# Designing a nanobody against HypA

The target is the hydrogenase maturation factor HypA from Ignavibacteriota.

Target sequence: MHELSVAQSIVEIIQQHVPRSEWERVAAVRLKIGAIAGVVPESLEFSFQAITAESTMSHARLEIESIPFRIHCHTCLTTAENEIGVAQCSSCGSTDTNIISGSELDVSEIEIADPEAVRP

Starting nanobody, numbered sequentially along the chain: QVQLVESGGGLVQPGGRLRLSCAASGFTSPITMTQWYRQSPGTERELVAAIIIRTGFTDYGDSVKGRFTISRDNAKTTVYLEMNSLKPEDTATYYCSAYVDLRDYWGRGTQVTVSS

Predicted starting complex, target first:
Amino acid sequence: MHELSVAQSIVEIIQQHVPRSEWERVAAVRLKIGAIAGVVPESLEFSFQAITAESTMSHARLEIESIPFRIHCHTCLTTAENEIGVAQCSSCGSTDTNIISGSELDVSEIEIADPEAVRP
Amino acid sequence: QVQLVESGGGLVQPGGRLRLSCAASGFTSPITMTQWYRQSPGTERELVAAIIIRTGFTDYGDSVKGRFTISRDNAKTTVYLEMNSLKPEDTATYYCSAYVDLRDYWGRGTQVTVSS
Repeated sequence: MHELSVAQSIVEIIQQHVPRSEWERVAAVRLKIGAIAGVVPESLEFSFQAITAESTMSHARLEIESIPFRIHCHTCLTTAENEIGVAQCSSCGSTDTNIISGSELDVSEIEIADPEAVRP
Repeated sequence: QVQLVESGGGLVQPGGRLRLSCAASGFTSPITMTQWYRQSPGTERELVAAIIIRTGFTDYGDSVKGRFTISRDNAKTTVYLEMNSLKPEDTATYYCSAYVDLRDYWGRGTQVTVSS
């Protein structure tokens, strides 16, 4: 269920940034998805294809960059990839940490096929 | 004129069942997806179930999995929500929506009340 809702939100973002006359030329939508964002990339791709099929945006595809879960430990003064969702430093056991990455769910780029303009 | 009309709501005891219908008319483009949402006063609208009309693929919210079933008729103009093992927490206004050429269309809702 979550991935269908996310896919609809992505379509809404595209609609906000791309004029209706150019929707059929949307070729790729680049996303950053973090490891703890709660979204399965393959399910999101399936959902996006399912809701854009038979539409003016039927040529668009998702291109997903996976972003690892990383924490910064204030005791070790290091940044490292950590076990998913674990904010305790795996090196020293400290809980004095910040999450640096892993919760992303962002549209980073919308690619329009030639000839096109993103904005008139 | 495009229309979505929900029906089948009502008052039912806990453990009971209801079947909601969403009848679509007036659409000139294919309906891609039909969804059921619900909303209680003071809460945000919750997605309950979805069906992709062409393929019959279905998905459900975690709170209703195993209890609710979404389906479509052969003509693909009516979508159903069969609700079993109803709980007081299922009390809400239920709305259907149709996703057509990247746009949502909404019905007016039907009330479901689960109380003893």

Every structure and binding outcome here is a computational prediction, not an assay result.

## 1. What does I52R/D101N do to the starting design?

Predicted affinity falls sharply, so the start remains the working design. Originally, Ile52 in the binder's CDR2 rests against target Ala50, while Asp101 in CDR3 forms a salt bridge with target Arg20 and hydrogen bonds with target Thr56. The variant has no reliable pose. Crowding by arginine or loss of the aspartate's charge could be responsible.

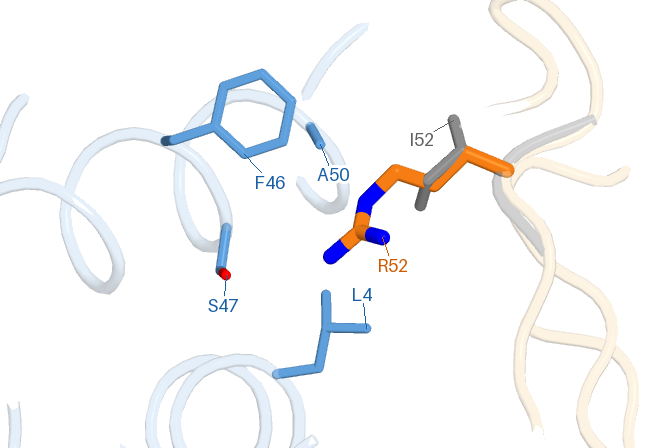
I52R near target Leu4, Phe46 and Ala50, overlaid on the earlier pose, with the old side chain gray, the new one orange and target residues blue. The close-ups each come from a single predicted structure, whose polar contacts are dashed; the description keeps to bonds found in a majority of the models.

## 2. How does I52T/R103Y compare?

It scores above the start and becomes the working design. The binder's Thr52 touches target Leu4 as well as Ala50. In CDR3, Arg103 had no lasting partner, whereas Tyr103 lies against target Trp23, a natural match for an aromatic ring. In CDR1, Pro30 now meets target Glu54 and Thr32 hydrogen-bonds to the backbone of target Ile51. Either change may drive the gain.

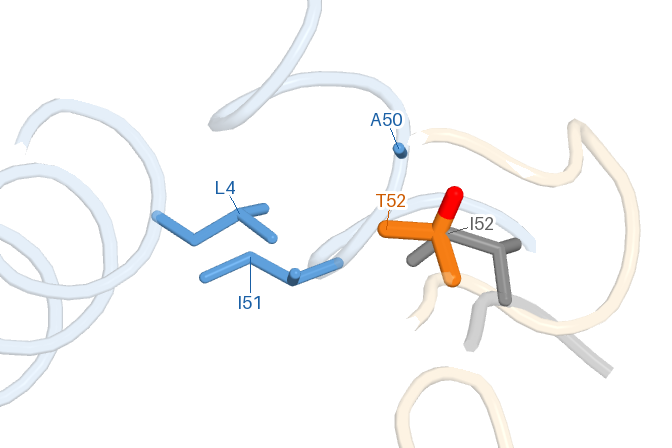
I52T beside target Leu4, Ala50 and Ile51.

## 3. What happens with F57W/D59L?

The pair comes out far behind in the prediction and is dropped. In the working design's CDR2, Phe57 touches target Leu4, and Asp59 hydrogen-bonds to the backbone of target His2 and Glu3. Leucine's side chain cannot make those bonds, and tryptophan needs more room, which may explain why no dependable pose emerges.

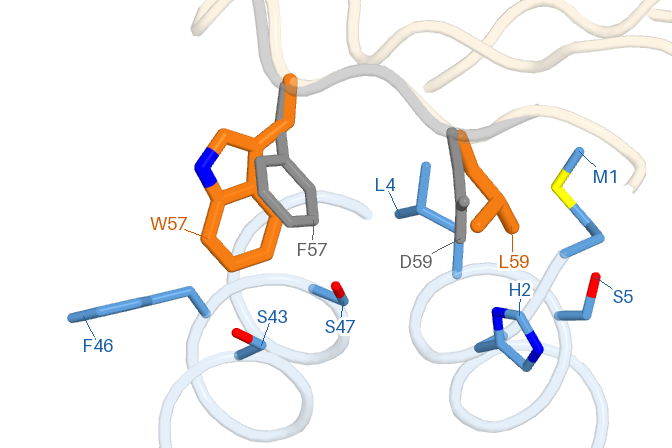
F57W/D59L overlaid on the earlier pose, near target Met1, His2, Leu4 and Phe46.

## 4. And F57M/D59S at the same positions?

This design scores far below the working design. Its placement is uncertain, so new contacts cannot be read. Methionine is more flexible than the binder's Phe57, and serine may be too short to reach the target backbone as Asp59 does.

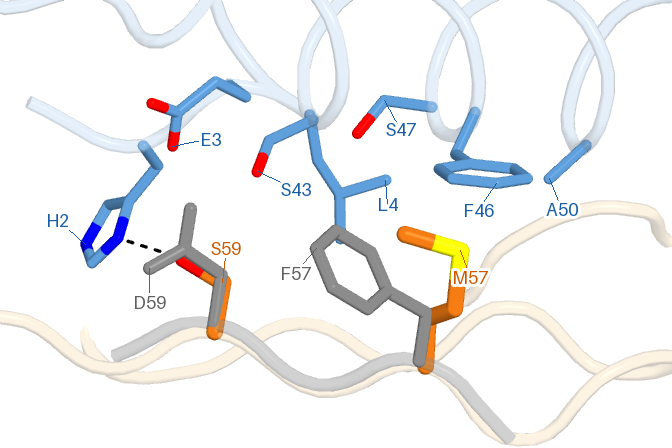
F57M/D59S near target His2, Glu3, Leu4 and Phe46.

## 5. Where does T32V/R54K lead?

Predicted affinity falls, and the working design stays. The binder's Val32 still touches target Ile51 but has no hydroxyl to bond with its backbone. Lys54 in CDR2 gains a salt bridge to target Glu54, where Arg54 had no stable contact. However, binder Thr52 leaves target Ala50, and Asp101 loses its bridge to target Arg20. These losses seem to outweigh the new ion pair.

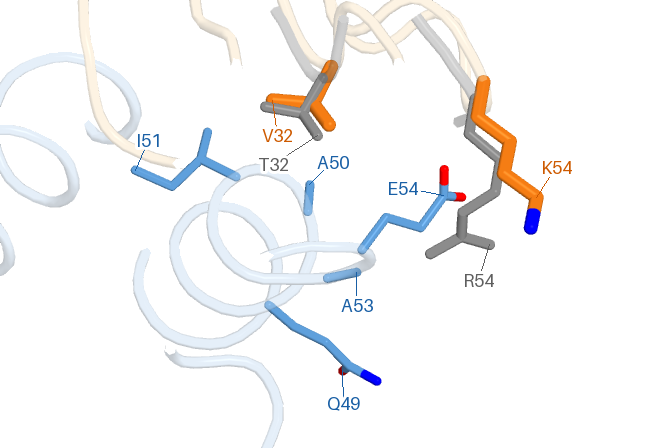
T32V/R54K near target Ala50, Ile51 and Glu54.

## 6. What is the effect of T32Y/Y99D?

The design lands far behind in the prediction. The binder's Thr32 and CDR3 Tyr99 both lie against target Ile51, with Tyr99 also touching Gln8. Putting a bulky ring at the first site and a charge at the second plausibly disrupts this snug patch, though the model finds no convincing pose to confirm it.

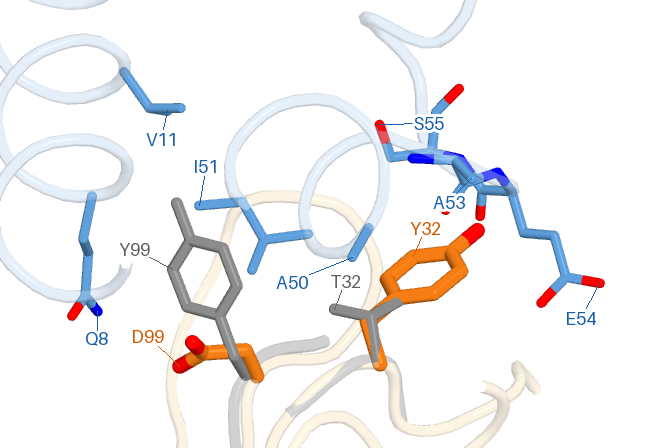
T32Y/Y99D overlaid on the earlier pose, near target Gln8, Ala50 and Ile51.

## 7. How does T52A/D101V fare?

Predicted affinity drops steeply. Alanine offers less surface to target Leu4 and Ala50 than the binder's Thr52 does. Valine cannot reproduce Asp101's polar bonds to target Arg20 and Thr56. With no reliable pose, the two effects cannot be separated.

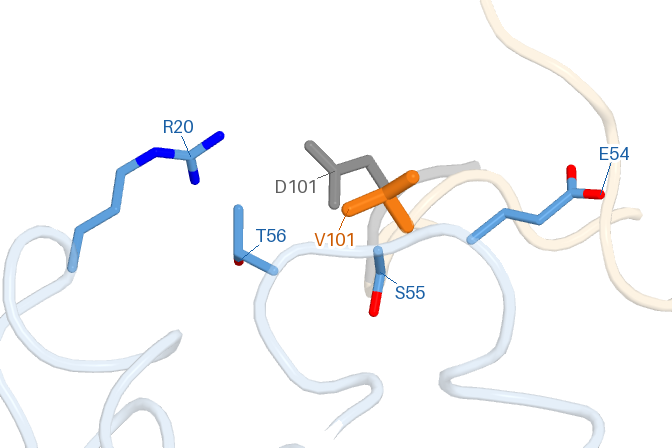
D101V near target Arg20, Ser55 and Thr56.

## 8. What follows from Y103Q/D104A?

It scores well below the working design. The binder's Gln103 only grazes target Arg20, in place of tyrosine's contact with Trp23. Next along CDR3, Ala104 loses the hydrogen bond that Asp104 makes to target Gln8. Binder Thr32 also stops packing against target Ile51, suggesting that the disturbance spreads beyond this loop.

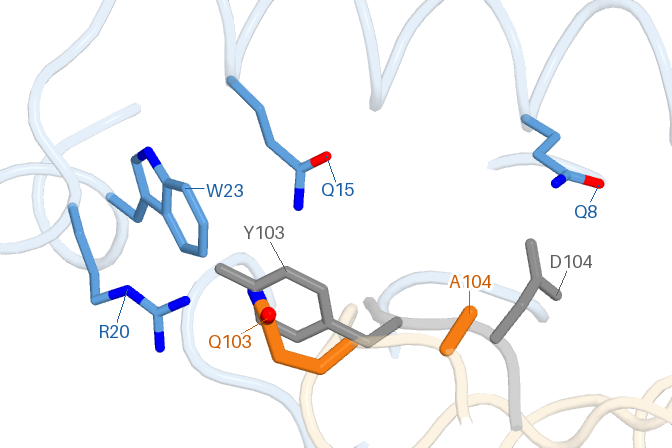
Y103Q/D104A near target Gln8, Arg20 and Trp23.

## 9. What about Y103N/D104G?

Predicted affinity falls a long way. Neither new residue holds a lasting contact, so the links from these positions to target Trp23 and Gln8 disappear. The binder also loses hydrogen bonds from Thr32 to target Ile51 and from Asp101 to target Thr56. Shorter side chains and a flexible glycine may leave CDR3 poorly supported.

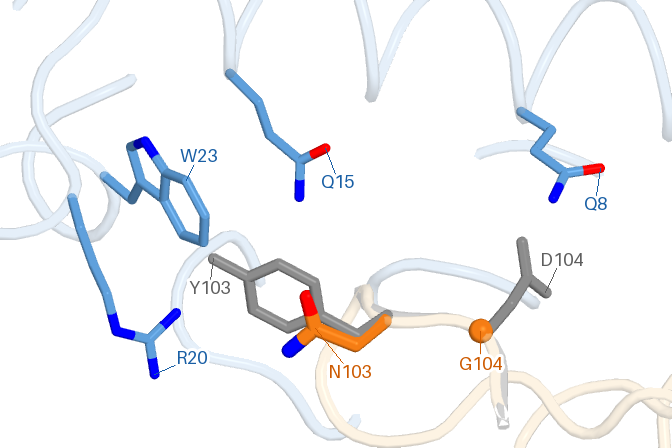
Y103N/D104G near target Gln8, Arg20 and Trp23.

## 10. How does R54T/L102M perform?

It comes out far behind in the prediction. Leu102 in CDR3 nestles among target Val11, Trp23, Thr52, Ser55 and Met57, and its backbone bonds to Gln15. Methionine keeps all of this except the Ser55 contact, while the binder's Thr54 just brushes target Glu54. The largely hydrophobic site may prefer leucine's branched shape, but the contacts do not explain so large a loss.

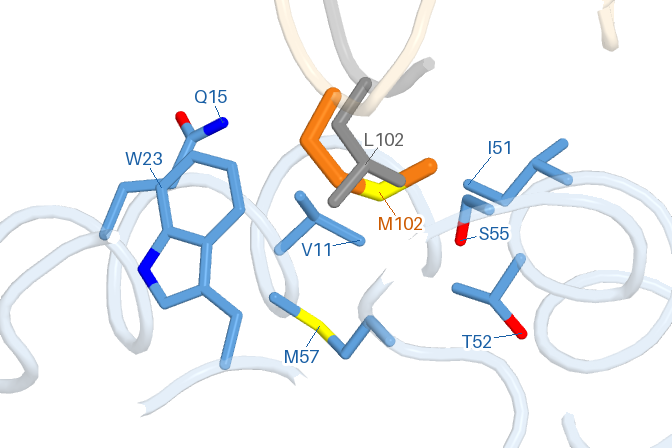
L102M among target Val11, Trp23, Thr52, Ser55 and Met57.

## 11. What does P30A/D101G bring?

A large fall in predicted affinity follows, with no trustworthy pose. The binder gives up Pro30, which rests on target Glu54, and the Asp101 side chain that holds target Arg20 and Thr56. Both changes could also loosen their loops, since proline restricts the backbone and glycine frees it.

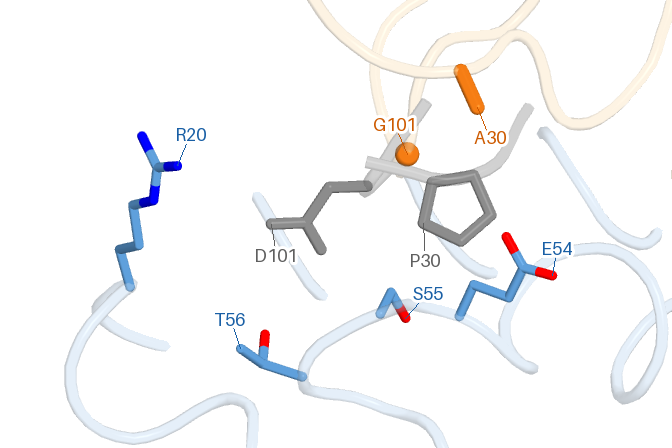
P30A/D101G near target Arg20, Glu54 and Thr56.

## 12. What is predicted for Y99R/D101E?

The design scores far below the working design and cannot be placed reliably. Arginine puts a charge where the binder's Tyr99 covers target Gln8 and Ile51. Glutamate keeps Asp101's charge but is longer, which may misalign it with target Arg20 and Thr56. The pairing leaves open whether glutamate alone would be tolerated.

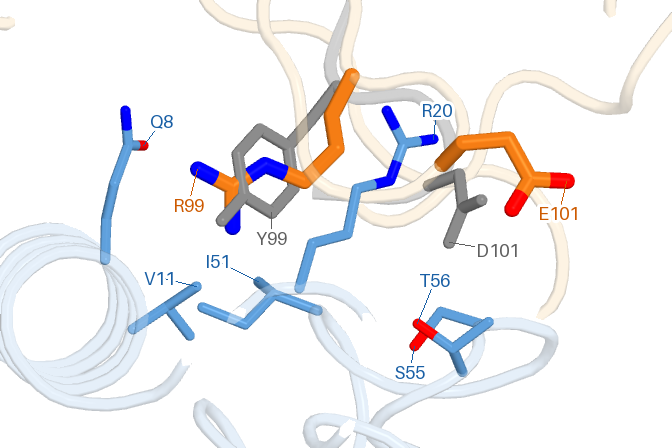
Y99R/D101E near target Gln8, Arg20, Ile51 and Thr56.

## 13. How does M33T/Y103D turn out?

Predicted affinity is much lower, and the pose is unresolved. Met33 in CDR1 spans target Leu4 and Ile51, a reach that threonine probably lacks. Aspartate is also an unlikely substitute for the binder's Tyr103 against the ring of target Trp23.

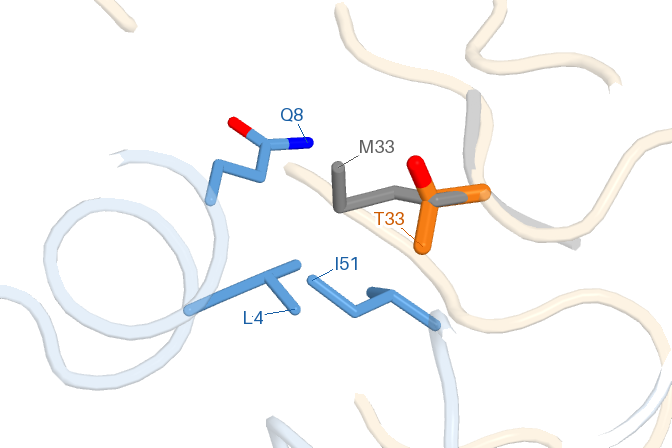
M33T near target Leu4, Gln8 and Ile51.

## 14. What comes of L102D/Y103N?

This pair finishes far behind in the prediction, without a credible pose. The binder's Leu102 and Tyr103 both contact target Trp23, and both become small and polar. Burying aspartate beside target Val11 and Met57 would likely be costly, because a charged group must shed its water.

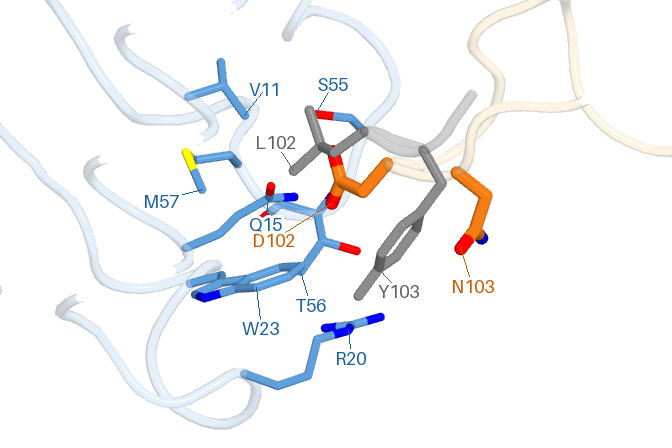
L102D/Y103N overlaid on the earlier pose, near target Val11, Trp23 and Met57.

## 15. Where does L102I/D104R stand?

It scores far below the working design, and its position on the target is uncertain. Isoleucine branches closer to the backbone than the binder's Leu102 and may fit poorly between target Val11 and Trp23. Arginine replaces Asp104, the short partner of target Gln8, with a long, oppositely charged side chain. Either could be the cause.

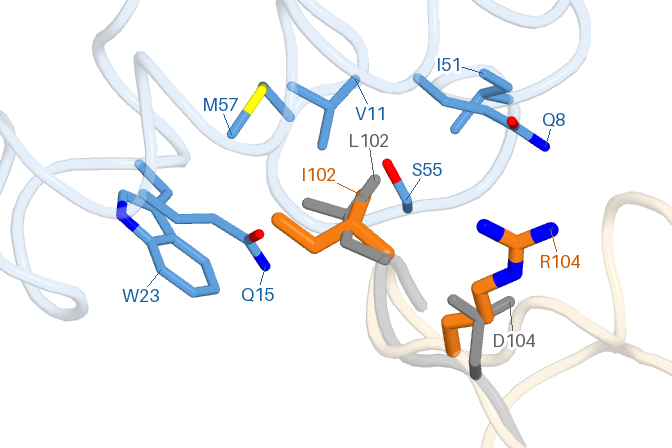
L102I/D104R near target Gln8, Val11, Trp23 and Met57.

## 16. What happens with F57L/D104N?

Predicted affinity rises, and this becomes the working design, carrying I52T/R103Y with it. The binder's Leu57 lies against target Phe46, whereas Phe57 touched Leu4. Asn104 preserves the hydrogen bond to target Gln8, so that bond needs no charge. Framework Asp62 gains a hydrogen bond to target His2, and binder Asp59 no longer sits near the like-charged target Glu3. Better packing and less repulsion may both contribute, but neither change is tested alone.

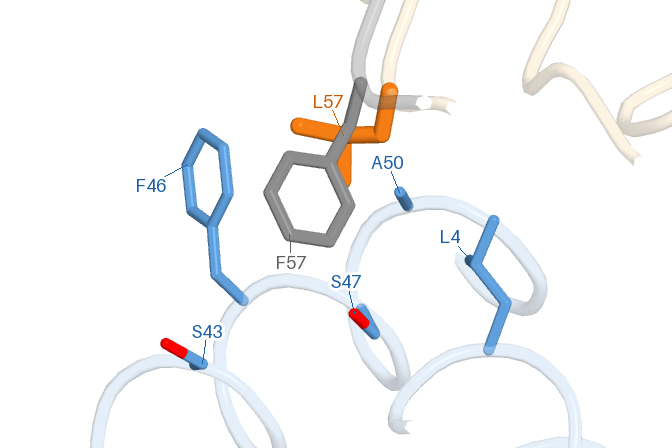
F57L near target Leu4, Phe46 and Ala50.

## 17. How does T32I/L57R compare?

It comes out far behind the new working design in the prediction. The binder's Ile32 touches target Glu54, giving up threonine's packing and hydrogen bond at Ile51. Arg57 still meets target Phe46, but brings a charge to a nonpolar surface. Binder Pro30, Thr52 and Asp62 lose their contacts with target Glu54, Ala50 and His2, respectively, and Asp59 again approaches target Glu3. The whole fit appears to shift.

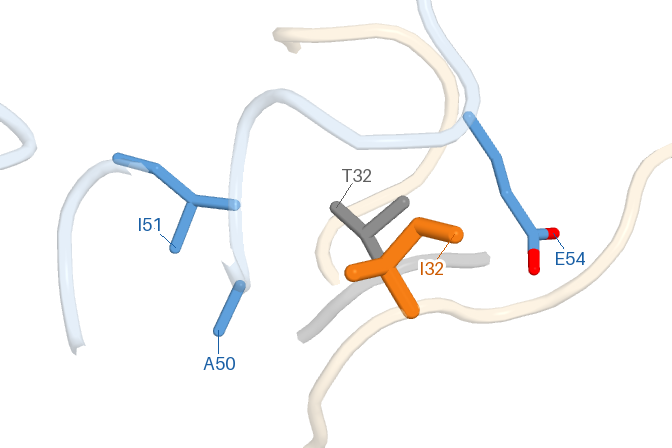
T32I near target Ala50, Ile51 and Glu54.

## 18. What does T52R/L57H do?

Predicted affinity falls sharply, and the pair is not kept. Arginine may be too large for the space that the binder's Thr52 fills beside target Leu4 and Ala50, as suspected in design 1. Histidine offers target Phe46 a more polar partner than Leu57. Without a reliable pose, both explanations remain tentative.

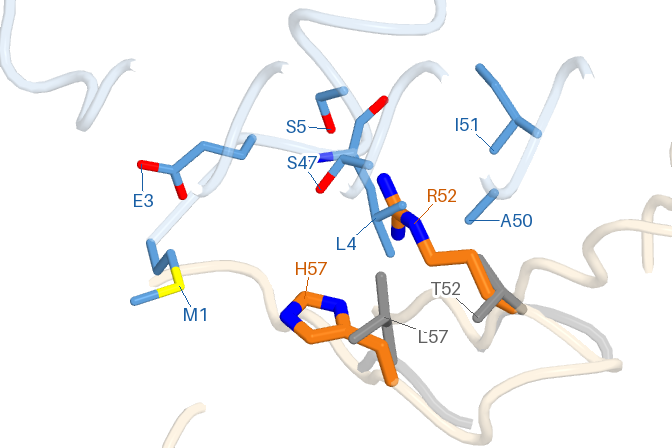
T52R/L57H overlaid on the earlier pose, near target Leu4, Ser47 and Ala50.

## What does HypA want from a binder?

Design 16 is the best overall. It carries I52T/F57L/R103Y/D104N, scores above the start and has a confidently modelled interface.

Final sequence: QVQLVESGGGLVQPGGRLRLSCAASGFTSPITMTQWYRQSPGTERELVAAITIRTGLTDYGDSVKGRFTISRDNAKTTVYLEMNSLKPEDTATYYCSAYVDLYNYWGRGTQVTVSS

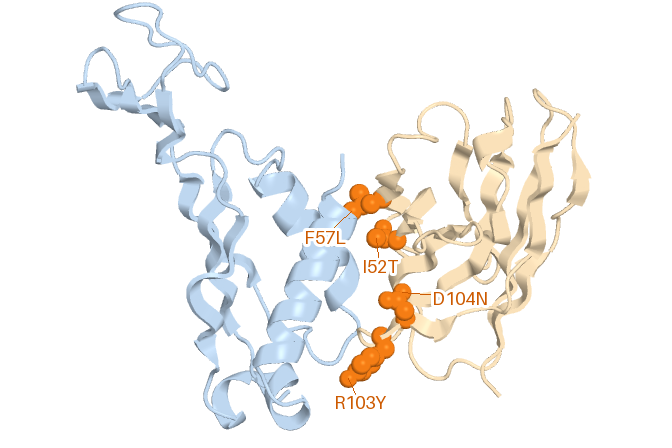
The whole final complex, with the target pale blue, the binder pale orange and side chains that differ from the start as orange spheres.

Because changes always come in pairs, preferences at single positions are inferences. In CDR3, the predictions favor aromatic Tyr99 against target Ile51, acidic Asp101 at target Arg20 and Thr56, and hydrophobic Leu102 among target Val11, Trp23 and Met57. They also favor a ring at 103 against target Trp23 and a short hydrogen-bonding residue such as Asn104 at target Gln8.

In CDR1, they favor Thr32's hydroxyl at the target Ile51 backbone and Met33's nonpolar reach to target Leu4, with Gln35 bonding to target Gln8. In CDR2, compact Thr52 suits target Ala50 and nonpolar Leu57 suits target Phe46. Arg54 pairs with target Glu54 in the final model, while Asp59 and Asp62 meet target His2.

The predictions argue against replacing the binder's Asp101 or Leu102, even with close relatives, and against losing the hydroxyl at 32 or the rings at 99 and 103. They also disfavor arginine at 52 and new charges against the target's hydrophobic patches.